Shaping an antibody Fv against the N-terminal cyclin domain of human Cyclin-F

This site on the N-terminal cyclin domain of human Cyclin-F poses two chemical problems at once. Its helices present aliphatic and aromatic side chains among charged ones, while the neighbouring loop is mostly polar. A binder has to cover the nonpolar surface without leaving buried polar groups short of partners. All structures and binding effects described here are computed predictions, and none is measured.

Target sequence: QASQAVSKQQVFSVQKGLNDTMRYILIDWLVEVATMKDFTSLCLHLTVECVDRYLRRRLVPRYRLQLLGIACMVICTRFISKEILTIREAVWLTDNTYKYEDLVRMMGEIVSALEGKI

Starting Fv: VH: EVQLVQSGAEVKKPGESLKISCKGSGYSFTTYSIGWVRQMPGKGLEWMGDIFPKLSKITYSEKFKVQVTISADKSISTAYLQWSSLKASDTAMYYCARLSIGGYFSDTRRFLYWGQGTLVTVSS VL: DIVMTQTPLSLSVTPGQPASISCRSSQSLLDSDGNTNLHWYLQKPGQSPQLLIYKASDRASGVPDRFSGSGSGTDFTLKISRVEAEDVGVYYCSQLTKSSGTFGQGTKVEIK

The predicted pose of the binder on its target:
């Protein structure tokens, strides 16, 4: 689950309108994706850490939270996993809530916010 | 594959109670909302309400708010639609349907997968 | 309550000819996320409804490209460029917010 090293207060310090319940639901969904794609627990933990690091640095409106989560996973699979999560697969897993271009843009925003230190 | 399997047809008398079921499989049941849709004989579709099982959060249509109870049992991946006292006007086909995932985080809500329907007939 | 009004309510089409169905909502279906939450469903005879078009213009998986949706705000159109026998059924427009859900009356499409 979420790391004990990251306090809930620190993760949401810059946020407006996001709370622990929303994060919990997002993480639960990411667990489902990881299970479906047979990604490792390490991949999932790094994805959640990526989400939390981003949330500490950038304001995220609620409607983009799922996009943030899946984009973090797309990035993390490219560093850790034998099999990657493709951008097209990620879009499909959101039931096409977001477009391909939205996901690409979100990935760029993540890399920028984390200064490439994934 | 995602499947929603509903309980069988019911023939009831006015005043009787009824609980019909919708069992979801092929996905993480608690992560997706299940909606209920009524179709009266020869009529169109009516949204009755939905439940998000993870939080037990229920939203009712104002029309159906006091007429039915929506619930779920997460341990057996099943949603329910329940009447305490049926009326002849409750005669209809009832569908359950799974909502898109994005609907919790955004207002992009639509029914992606549908059950086969449960015909409820209420007559004297 | 958002009222969804479809026209026509019944449509008889010669095979291979186009069909057009209109849907009008009593208020804008543009949400705060910038999405237009107008969806189309098809209910074939004796079957459950199935999603056809979502967000006004996006085709659901497996839906042929002869189906197209358009419109914005309160006025929406579903077009079938060449109607085939398998397209027979009742077409519904719908909206579903977190607190409200309504369907249009339905448009029955049949082959003459």
């Amino acid at each position: 689950q979420a790391s004990q090293a990251v306090s809930k207060q620190q993760v949401f310090s810059v946020q407006k309108g996001l709370n622990d319940t929303m994060r919990y639901i997002l993480i639960d969904w990411l667990v489902e994706v990881a299970t479906m794609k047979d990604f490792t627990s390490l991949c999932l933990h790094l994805t959640v850490e990526c989400v939390d690091r981003y949330l500490r640095r950038r304001l995220v409106p609620r409607y983009r939270l799922q996009l943030l989560g899946i984009a973090c996973m797309v990035i993390c699979t490219r560093f850790i996993s034998k099999e990657i999560l493709t951008i097209r697969e990620a879009v499909w897993l959101t039931d096409n809530t977001y477009k391909y271009e939205d996901l690409v843009r979100m990935m760029g925003e993540i890399v920028s916010a984390l200064e490439g230190k994934i | 594959e995602v499947q929603l399997v509903q309980s069988g047809a019911e023939v009831k008398k006015p005043g009787e109670s009824l609980k019909i079921s919708c069992k979801g499989s092929g996905y993480s049941f608690t992560t997706y909302s299940i909606g209920w849709v009524r179709q009266m004989p020869g009529k169109g579709l009516e949204w009755m309400g939905d439940i998000f099982p993870k939080l037990s959060k229920i939203t009712y249509s104002e029309k159906f708010k006091v007429q039915v109870t929506i619930s779920a049992d997460k341990s057996i991946s099943t949603a329910y639609l329940q009447w305490s006292s049926l009326k002849a006007s409750d005669t209809a086909m009832y569908y359950c349907a799974r909502l898109s995932i994005g609907g919790y985080f955004s207002d992009t809500r639509r029914f992606l997968y549908w059950g086969q329907g449960t015909l409820v007939t209420v007559s004297s | 309550d958002i009222v969804m009004t479809q026209t026509p309510l019944s449509l008889s089409v010669t095979p291979g000819q186009p069909a057009s169905i209109s849907c009008r909502s009593s208020q804008s279906l543009l949400d705060s996320d910038g999405n237009t939450n107008l969806h189309w469903y098809l209910q074939k005879p004796g079957q459950s409804p199935q999603l056809l078009i979502y967000k006004a213009s996006d085709r659901a998986s497996g839906v042929p490209d002869r189906f197209s949706g358009s419109g914005s705000g309160t006025d929406f159109t579903l077009k079938i460029s060449r109607v085939e026998a398998e397209d027979v059924g009742v077409y519904y427009c719908s909206q579903l917010t977190k607190s409200s859900g309504t369907f249009g009356q339905g448009t029955k499409v049949e082959i003459k």

Numbering is sequential along each chain. Binder residues are marked VH or VL, and residues without a chain label belong to the target. Each step modifies the reference, which is the best design so far.

1. The VH K54L/VL D33L/VL Y54H variant is likely to bind about as well as the starting design, which remains the reference. VH K54 gives up a salt bridge to target D28 and a hydrogen bond to Y24, and the leucine lies against Y24 and I25. VL L33 keeps contact with target Y63 and adds Y98, while VL H54 still touches N96 but loses the hydrogen bond. Added nonpolar contact may offset the polar losses.

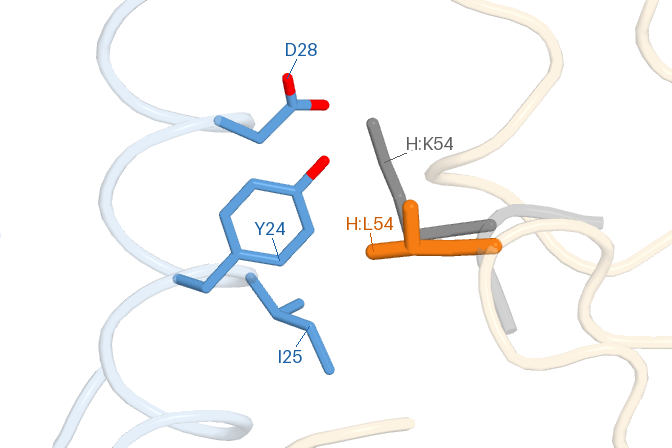
VH K54L is shown with the old side chain in gray, the new one in orange and target Y24, I25 and D28 in blue. Here and below, any dashes link polar atoms that lie close in one sampled model; the description keeps to bonds found in a majority of the models.

2. After VH T31L/S100A/G102S, the binder is predicted to show a large gain in affinity, and it becomes the reference. In CDR-H1, VH L31 trades threonine's hydrogen bond to target D28 for packing across both D28 and W29. In CDR-H3, VH A100 stays against D95, and VH S102 hydrogen-bonds to target T97, which glycine only grazed. Leucine plausibly suits the broad indole of W29, and serine offers the polar loop a hydroxyl, but the credit cannot be divided among the three.

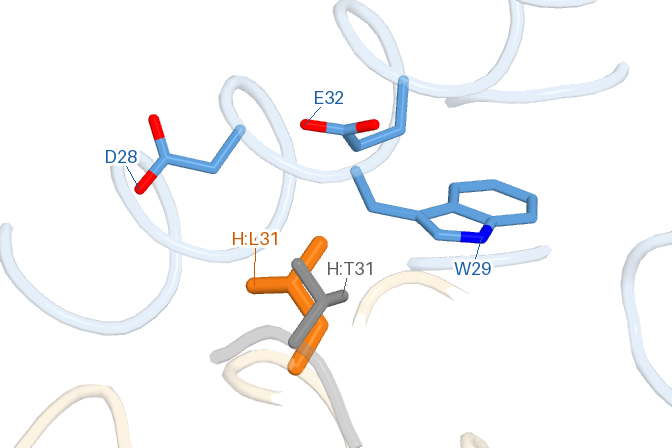
VH T31L is shown beside target D28, W29 and E32.

3. Once VH K57E/L99V/I101L is made, the modelled interaction is strengthened, and all three substitutions enter the reference. VH L101 keeps isoleucine's contact with target W29 and adds Q66, though a backbone hydrogen bond to D95 disappears. Branching farther from the backbone may fit this space better. VH positions 57 and 99 have no lasting target contact before or after, but could contribute indirectly.

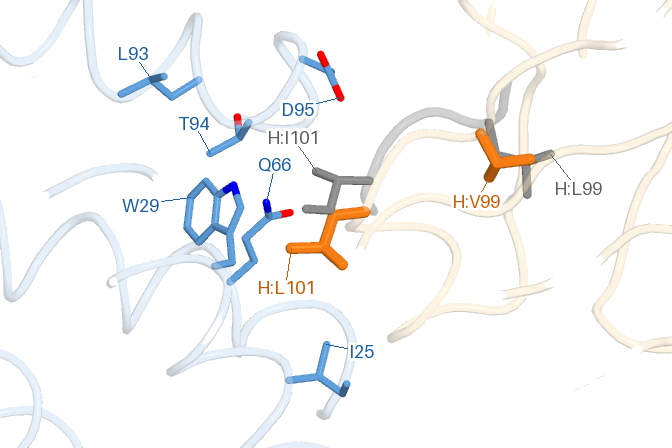
VH I101L/L99V is shown with target W29, Q66, D95 and nearby residues.

4. Built from the reference, VH S102T/S106G/R109Y is predicted to be neither a stronger nor a weaker binder, and is not kept. VH S102 only brushes target Q66 in the current reference, whereas threonine rests against Q66 and T97. VH G106 gives up faint contacts with R62 and Y63, and VH position 109 stays off the target. Losses elsewhere, including VH A100 against D95, may cancel the gains.

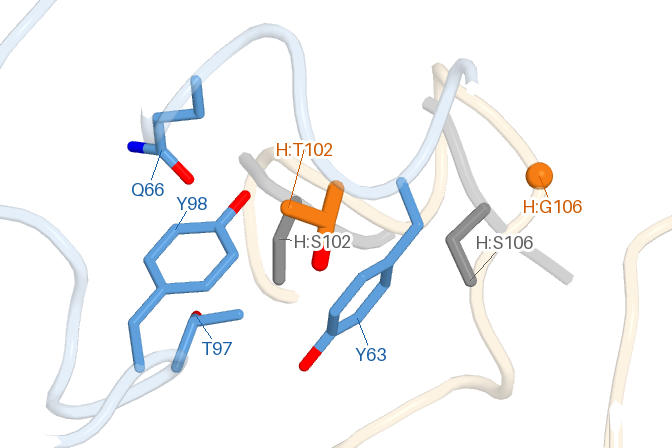
VH S102T/S106G is shown near target Y63, Q66, T97 and Y98.

5. For the binder carrying VH K54I/S102M/F105S, predicted association is strongly disfavored, so the reference stands. The VH F105 ring lies among target M22, I25, L26, L65 and Q66, a largely hydrophobic patch. Serine leaves it, bonding to the R62 backbone and touching Y63. VH M102 reaches part of the patch, but the pose shifts, and VH I54 cannot keep the D28 salt bridge. Loss of the ring is a likely cause, though not an isolated one.

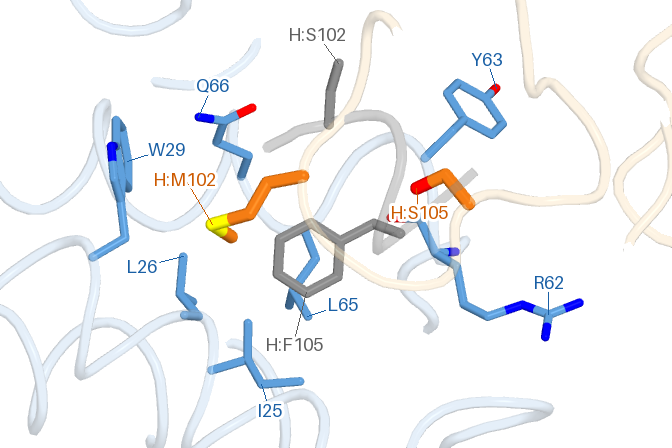
VH F105S/S102M is shown with target I25, L26, W29, R62, Y63, L65 and Q66.

6. The VL T97S variant is likely to bind about as avidly as the reference, which is retained. Neither side chain at this CDR-L3 position engages the target steadily, so the missing methyl group probably matters little.

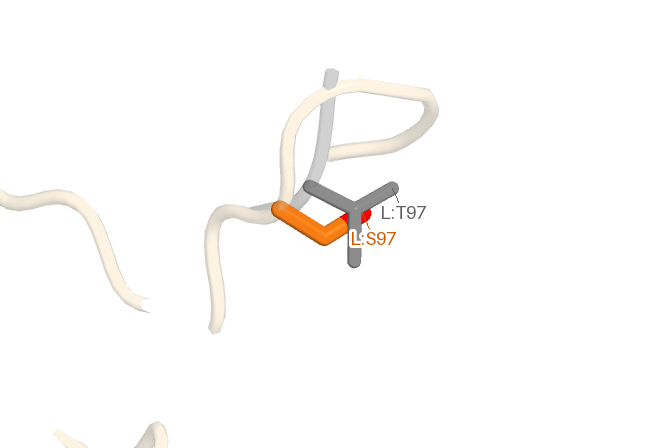
VL T97S is shown with no target residue close enough to draw.

7. After VL N35S, the binder is expected to match the reference in affinity, and the substitution is set aside. The CDR-L1 asparagine only skims target Y63, and the shorter serine makes no stable contact. This glancing interaction appears dispensable.

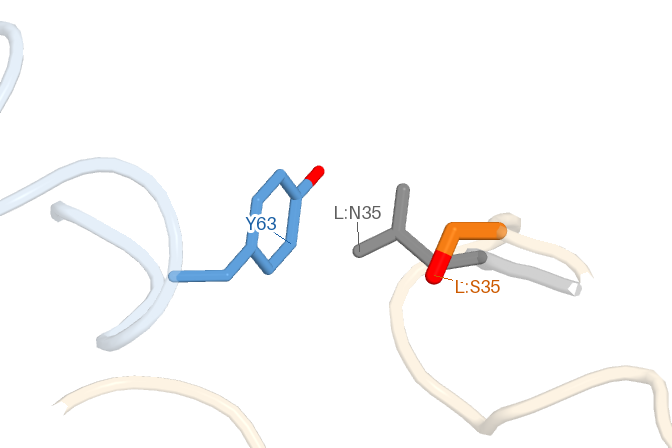
VL N35S is shown beside target Y63.

8. Once VH L31S/A100T/S102R is made, the computed interaction is severely undermined, and the reference is unchanged. VH S31 keeps target W29 but loses D28, and VH T100 only grazes D95, where alanine packed. VH R102 extends to Y63 and T97, bonding to the Y63 backbone, while VH F105 loses L26. The two larger residues may push CDR-H3 out of its fit, with the smaller CDR-H1 side chain adding to the cost.

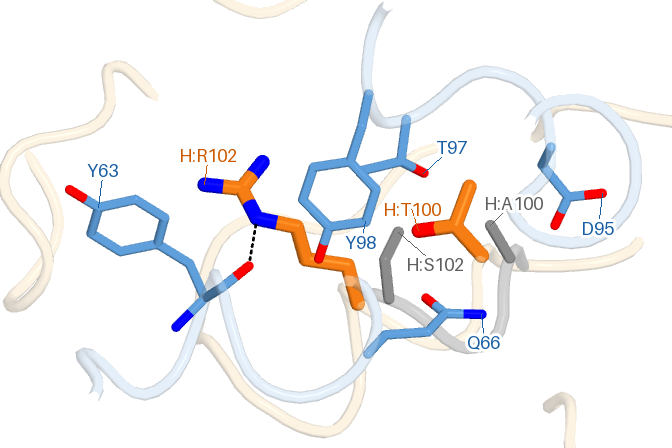
VH S102R/A100T is shown with target Y63, Q66, D95, T97 and Y98.

9. Derived from the reference, VH F105D/VL K55N/VL D58Y is predicted to be much the weaker binder and is dropped. VH D105 forms a salt bridge with target R62 but abandons the hydrophobic patch, which is a poor environment for a carboxylate. VL N55 loses lysine's hydrogen bond to the target T97 backbone, and VL Y58 replaces a salt bridge to K99 with simple packing. The new ion pair apparently cannot repay losses on both helices and loop.

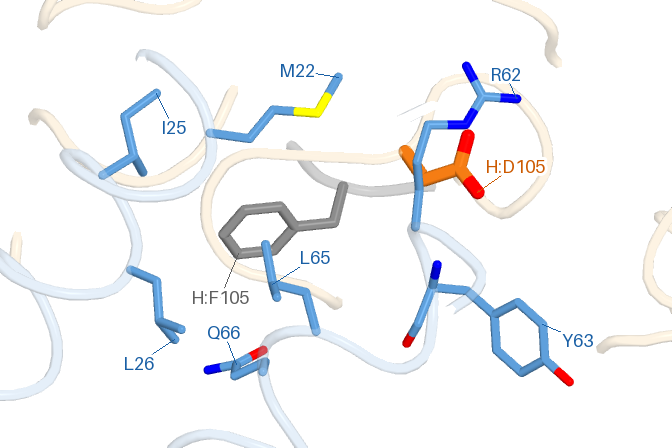
VH F105D is shown with target M22, I25, L26, R62, Y63, L65 and Q66.

10. For the binder carrying VH L55V/Y104V/R110S, modelled association is on par with the reference, which stays. VH V55 loses target T21 and I25, VH V104 keeps I25 but loses M22, and VH S110 drops hydrogen bonds to D95 and T97. Either these contacts contribute little, or new CDR-H3 contacts with R62 and Y63 compensate.

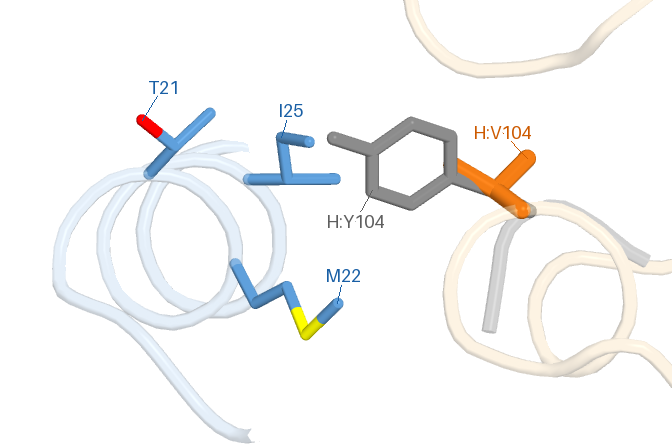
VH Y104V is shown beside target T21, M22 and I25.

11. The VH R109Q variant is likely to bind slightly more avidly, and it becomes the reference. The substitution removes a positive charge from CDR-H3, but neither residue touches the target consistently, so the contacts do not explain the small gain.

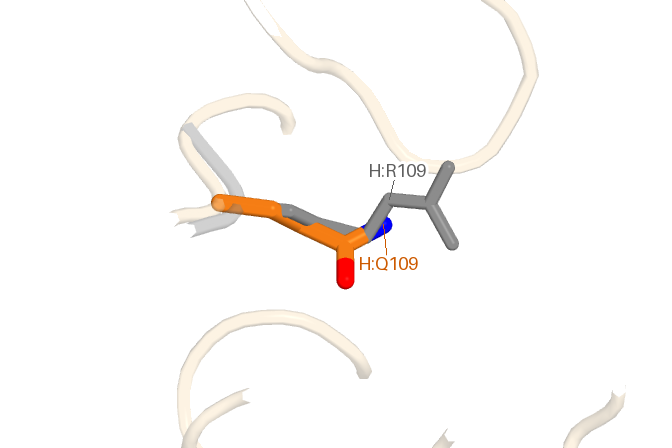
VH R109Q is shown with no target residue within drawing distance.

12. After VH L101H/S102T/F105G, the binder is predicted to show a large loss in affinity, and the reference holds. VH G105 retains the backbone hydrogen bond to target R62 but has no side chain to cover the hydrophobic patch. VH H101 bonds to Q66 and Y98 while leaving W29. VH T102 loses the bonds that serine makes to Q66 and T97 in this reference. That threonine is tolerated in step 4, which points toward the other two substitutions.

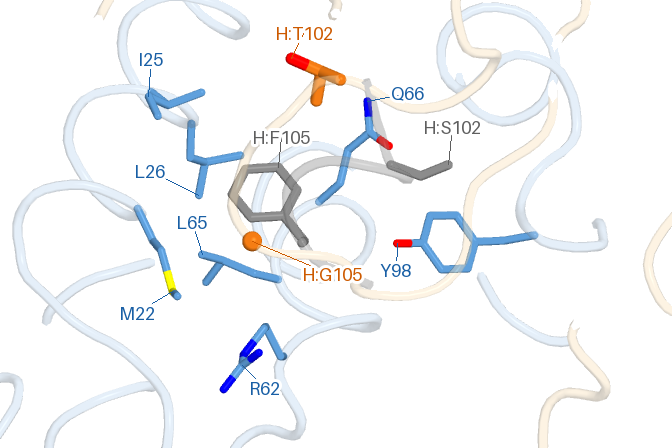
VH F105G/S102T is shown with target M22, I25, L26, L65, Q66 and their neighbours.

13. Once VH L31T/VH S33W/VL S99Y is made, the predicted interaction is greatly weakened, and none is carried forward. Back as threonine, VH position 31 touches target D28 but not W29, consistent with a useful role for leucine. VH W33 and VL Y99, like the serines they replace, make no sustained target contact, yet their bulk could disturb neighbouring loops.

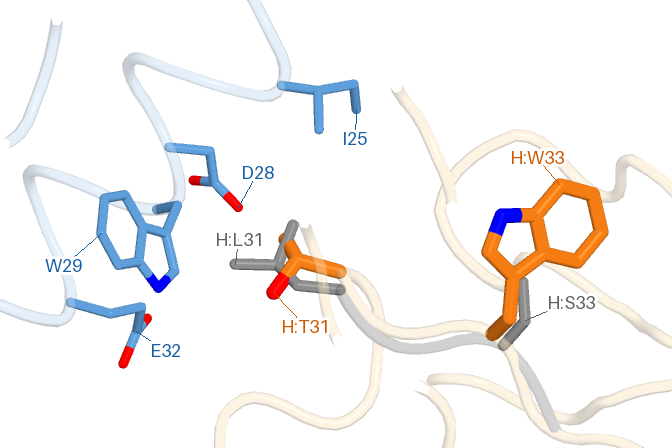
VH L31T/S33W is shown with target I25, D28, W29 and E32.

14. Made from the reference, VH S106Y/VH R110H/VL D33I is computed to be a far weaker binder and is discarded. VH S106 sits against target Y63, whereas tyrosine bonds to T97 and the T94 backbone. VH H110 still bonds to D95, and VL I33 adds target T97 and Y98 to its Y63 contact. The pose shifts, however, parting VH L31 from W29 and VH K54 from I25. The new loop contacts seem to come at the expense of the fit on the helix.

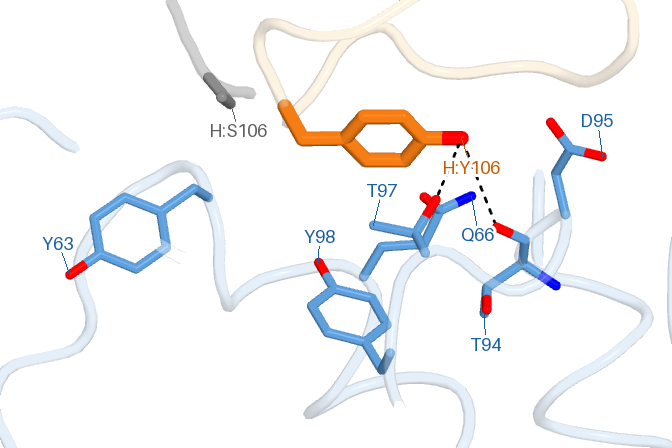
VH S106Y is shown with target Y63, Q66, T94, D95, T97 and Y98.

15. For the binder carrying VH A100L, predicted association is heavily disfavored, and the reference keeps alanine. Leucine still meets target D95, but VH S102 loses its hydrogen bonds to Q66 and T97, and VH L55 leaves I25. Here the loss belongs to a single substitution. There is probably too little room beside D95 for a larger side chain without rearranging CDR-H3, a reading that also fits the threonine in step 8.

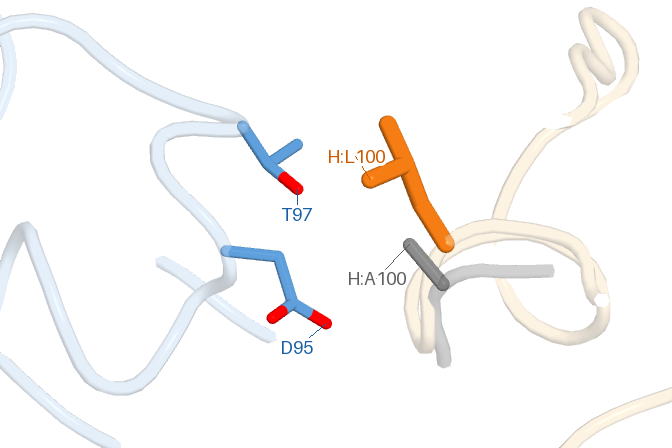
VH A100L is shown beside target D95 and T97.

16. The VH S28N/L31N/L112K variant is likely to bind far less avidly than the reference and is not adopted. VH N28 and VH N31 both hydrogen-bond to target E32, but leucine's packing across D28 and W29 is gone, and VH L101 also loses W29. VH K112 turns a packing contact with D95 into a salt bridge as VH R98 loses its own. The net effect may be to uncover the tryptophan while merely swapping ion pairs.

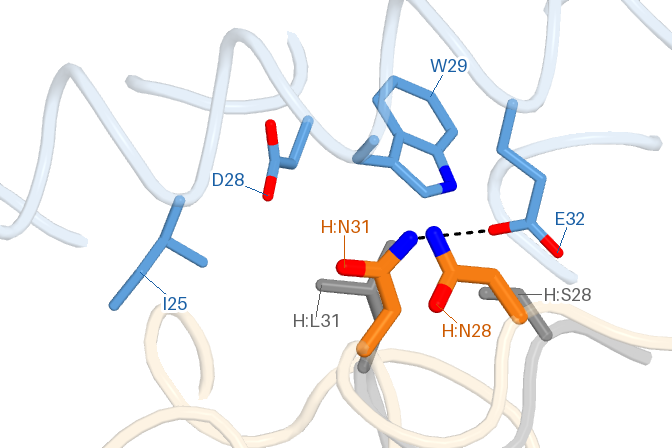
VH L31N/S28N is shown with target I25, D28, W29 and E32.

17. After VL Y54Q, the binder is expected to show parity in affinity with the reference, which remains in place. Glutamine preserves the framework tyrosine's hydrogen bond to the target N96 backbone, suggesting that the aromatic ring is not required.

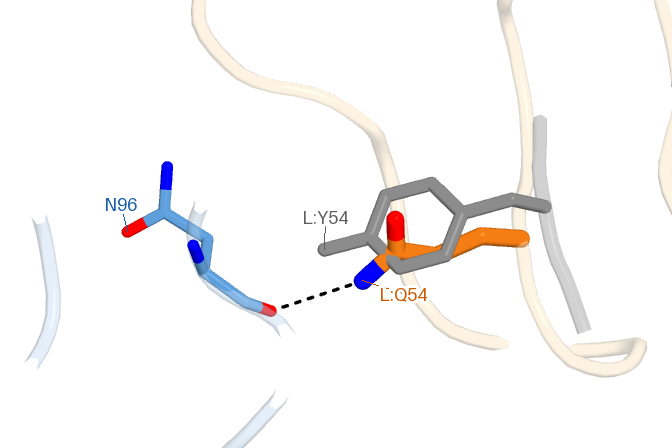
VL Y54Q is shown beside target N96.

The best design overall is the reference from step 11, which is predicted to bind far better than the start and has a confidently modelled interface. It carries VH T31L/K57E/L99V/S100A/I101L/G102S/R109Q, with VL unchanged.

Final Fv: VH: EVQLVQSGAEVKKPGESLKISCKGSGYSFTLYSIGWVRQMPGKGLEWMGDIFPKLSEITYSEKFKVQVTISADKSISTAYLQWSSLKASDTAMYYCARVALSGYFSDTQRFLYWGQGTLVTVSS VL: DIVMTQTPLSLSVTPGQPASISCRSSQSLLDSDGNTNLHWYLQKPGQSPQLLIYKASDRASGVPDRFSGSGSGTDFTLKISRVEAEDVGVYYCSQLTKSSGTFGQGTKVEIK

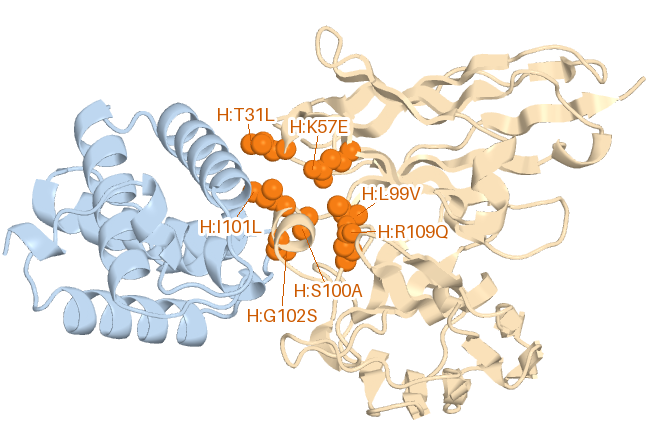
The final complex is shown with the target in pale blue, the binder in pale orange and the side chains that differ from the start as orange spheres.

The predictions favor hydrophobic cover for this target's helices: phenylalanine at VH 105 against M22, I25, L26 and L65, and leucines at VH 31 and VH 101 against W29. Every variant that replaces one of these with a polar residue or glycine fares much worse, although each carries other substitutions too. Beside the target loop, they favor small side chains, most clearly alanine at VH 100, with serine or threonine at VH 102.

Around this core, the favored design pairs VH K54 with target D28, VH R98 with D95 and VL D58 with K99, while VL Y54 and VL K55 bond to the loop backbone. The separate worth of these interactions is not established. VL positions 35, 54 and 97 tolerate the single substitutions tried, and VH positions 55, 104 and 110 tolerate being shortened together. The predictions argue against bulk at VH 100, against combinations that shift the pose, and against gaining hydrogen bonds or salt bridges at the price of the central nonpolar packing.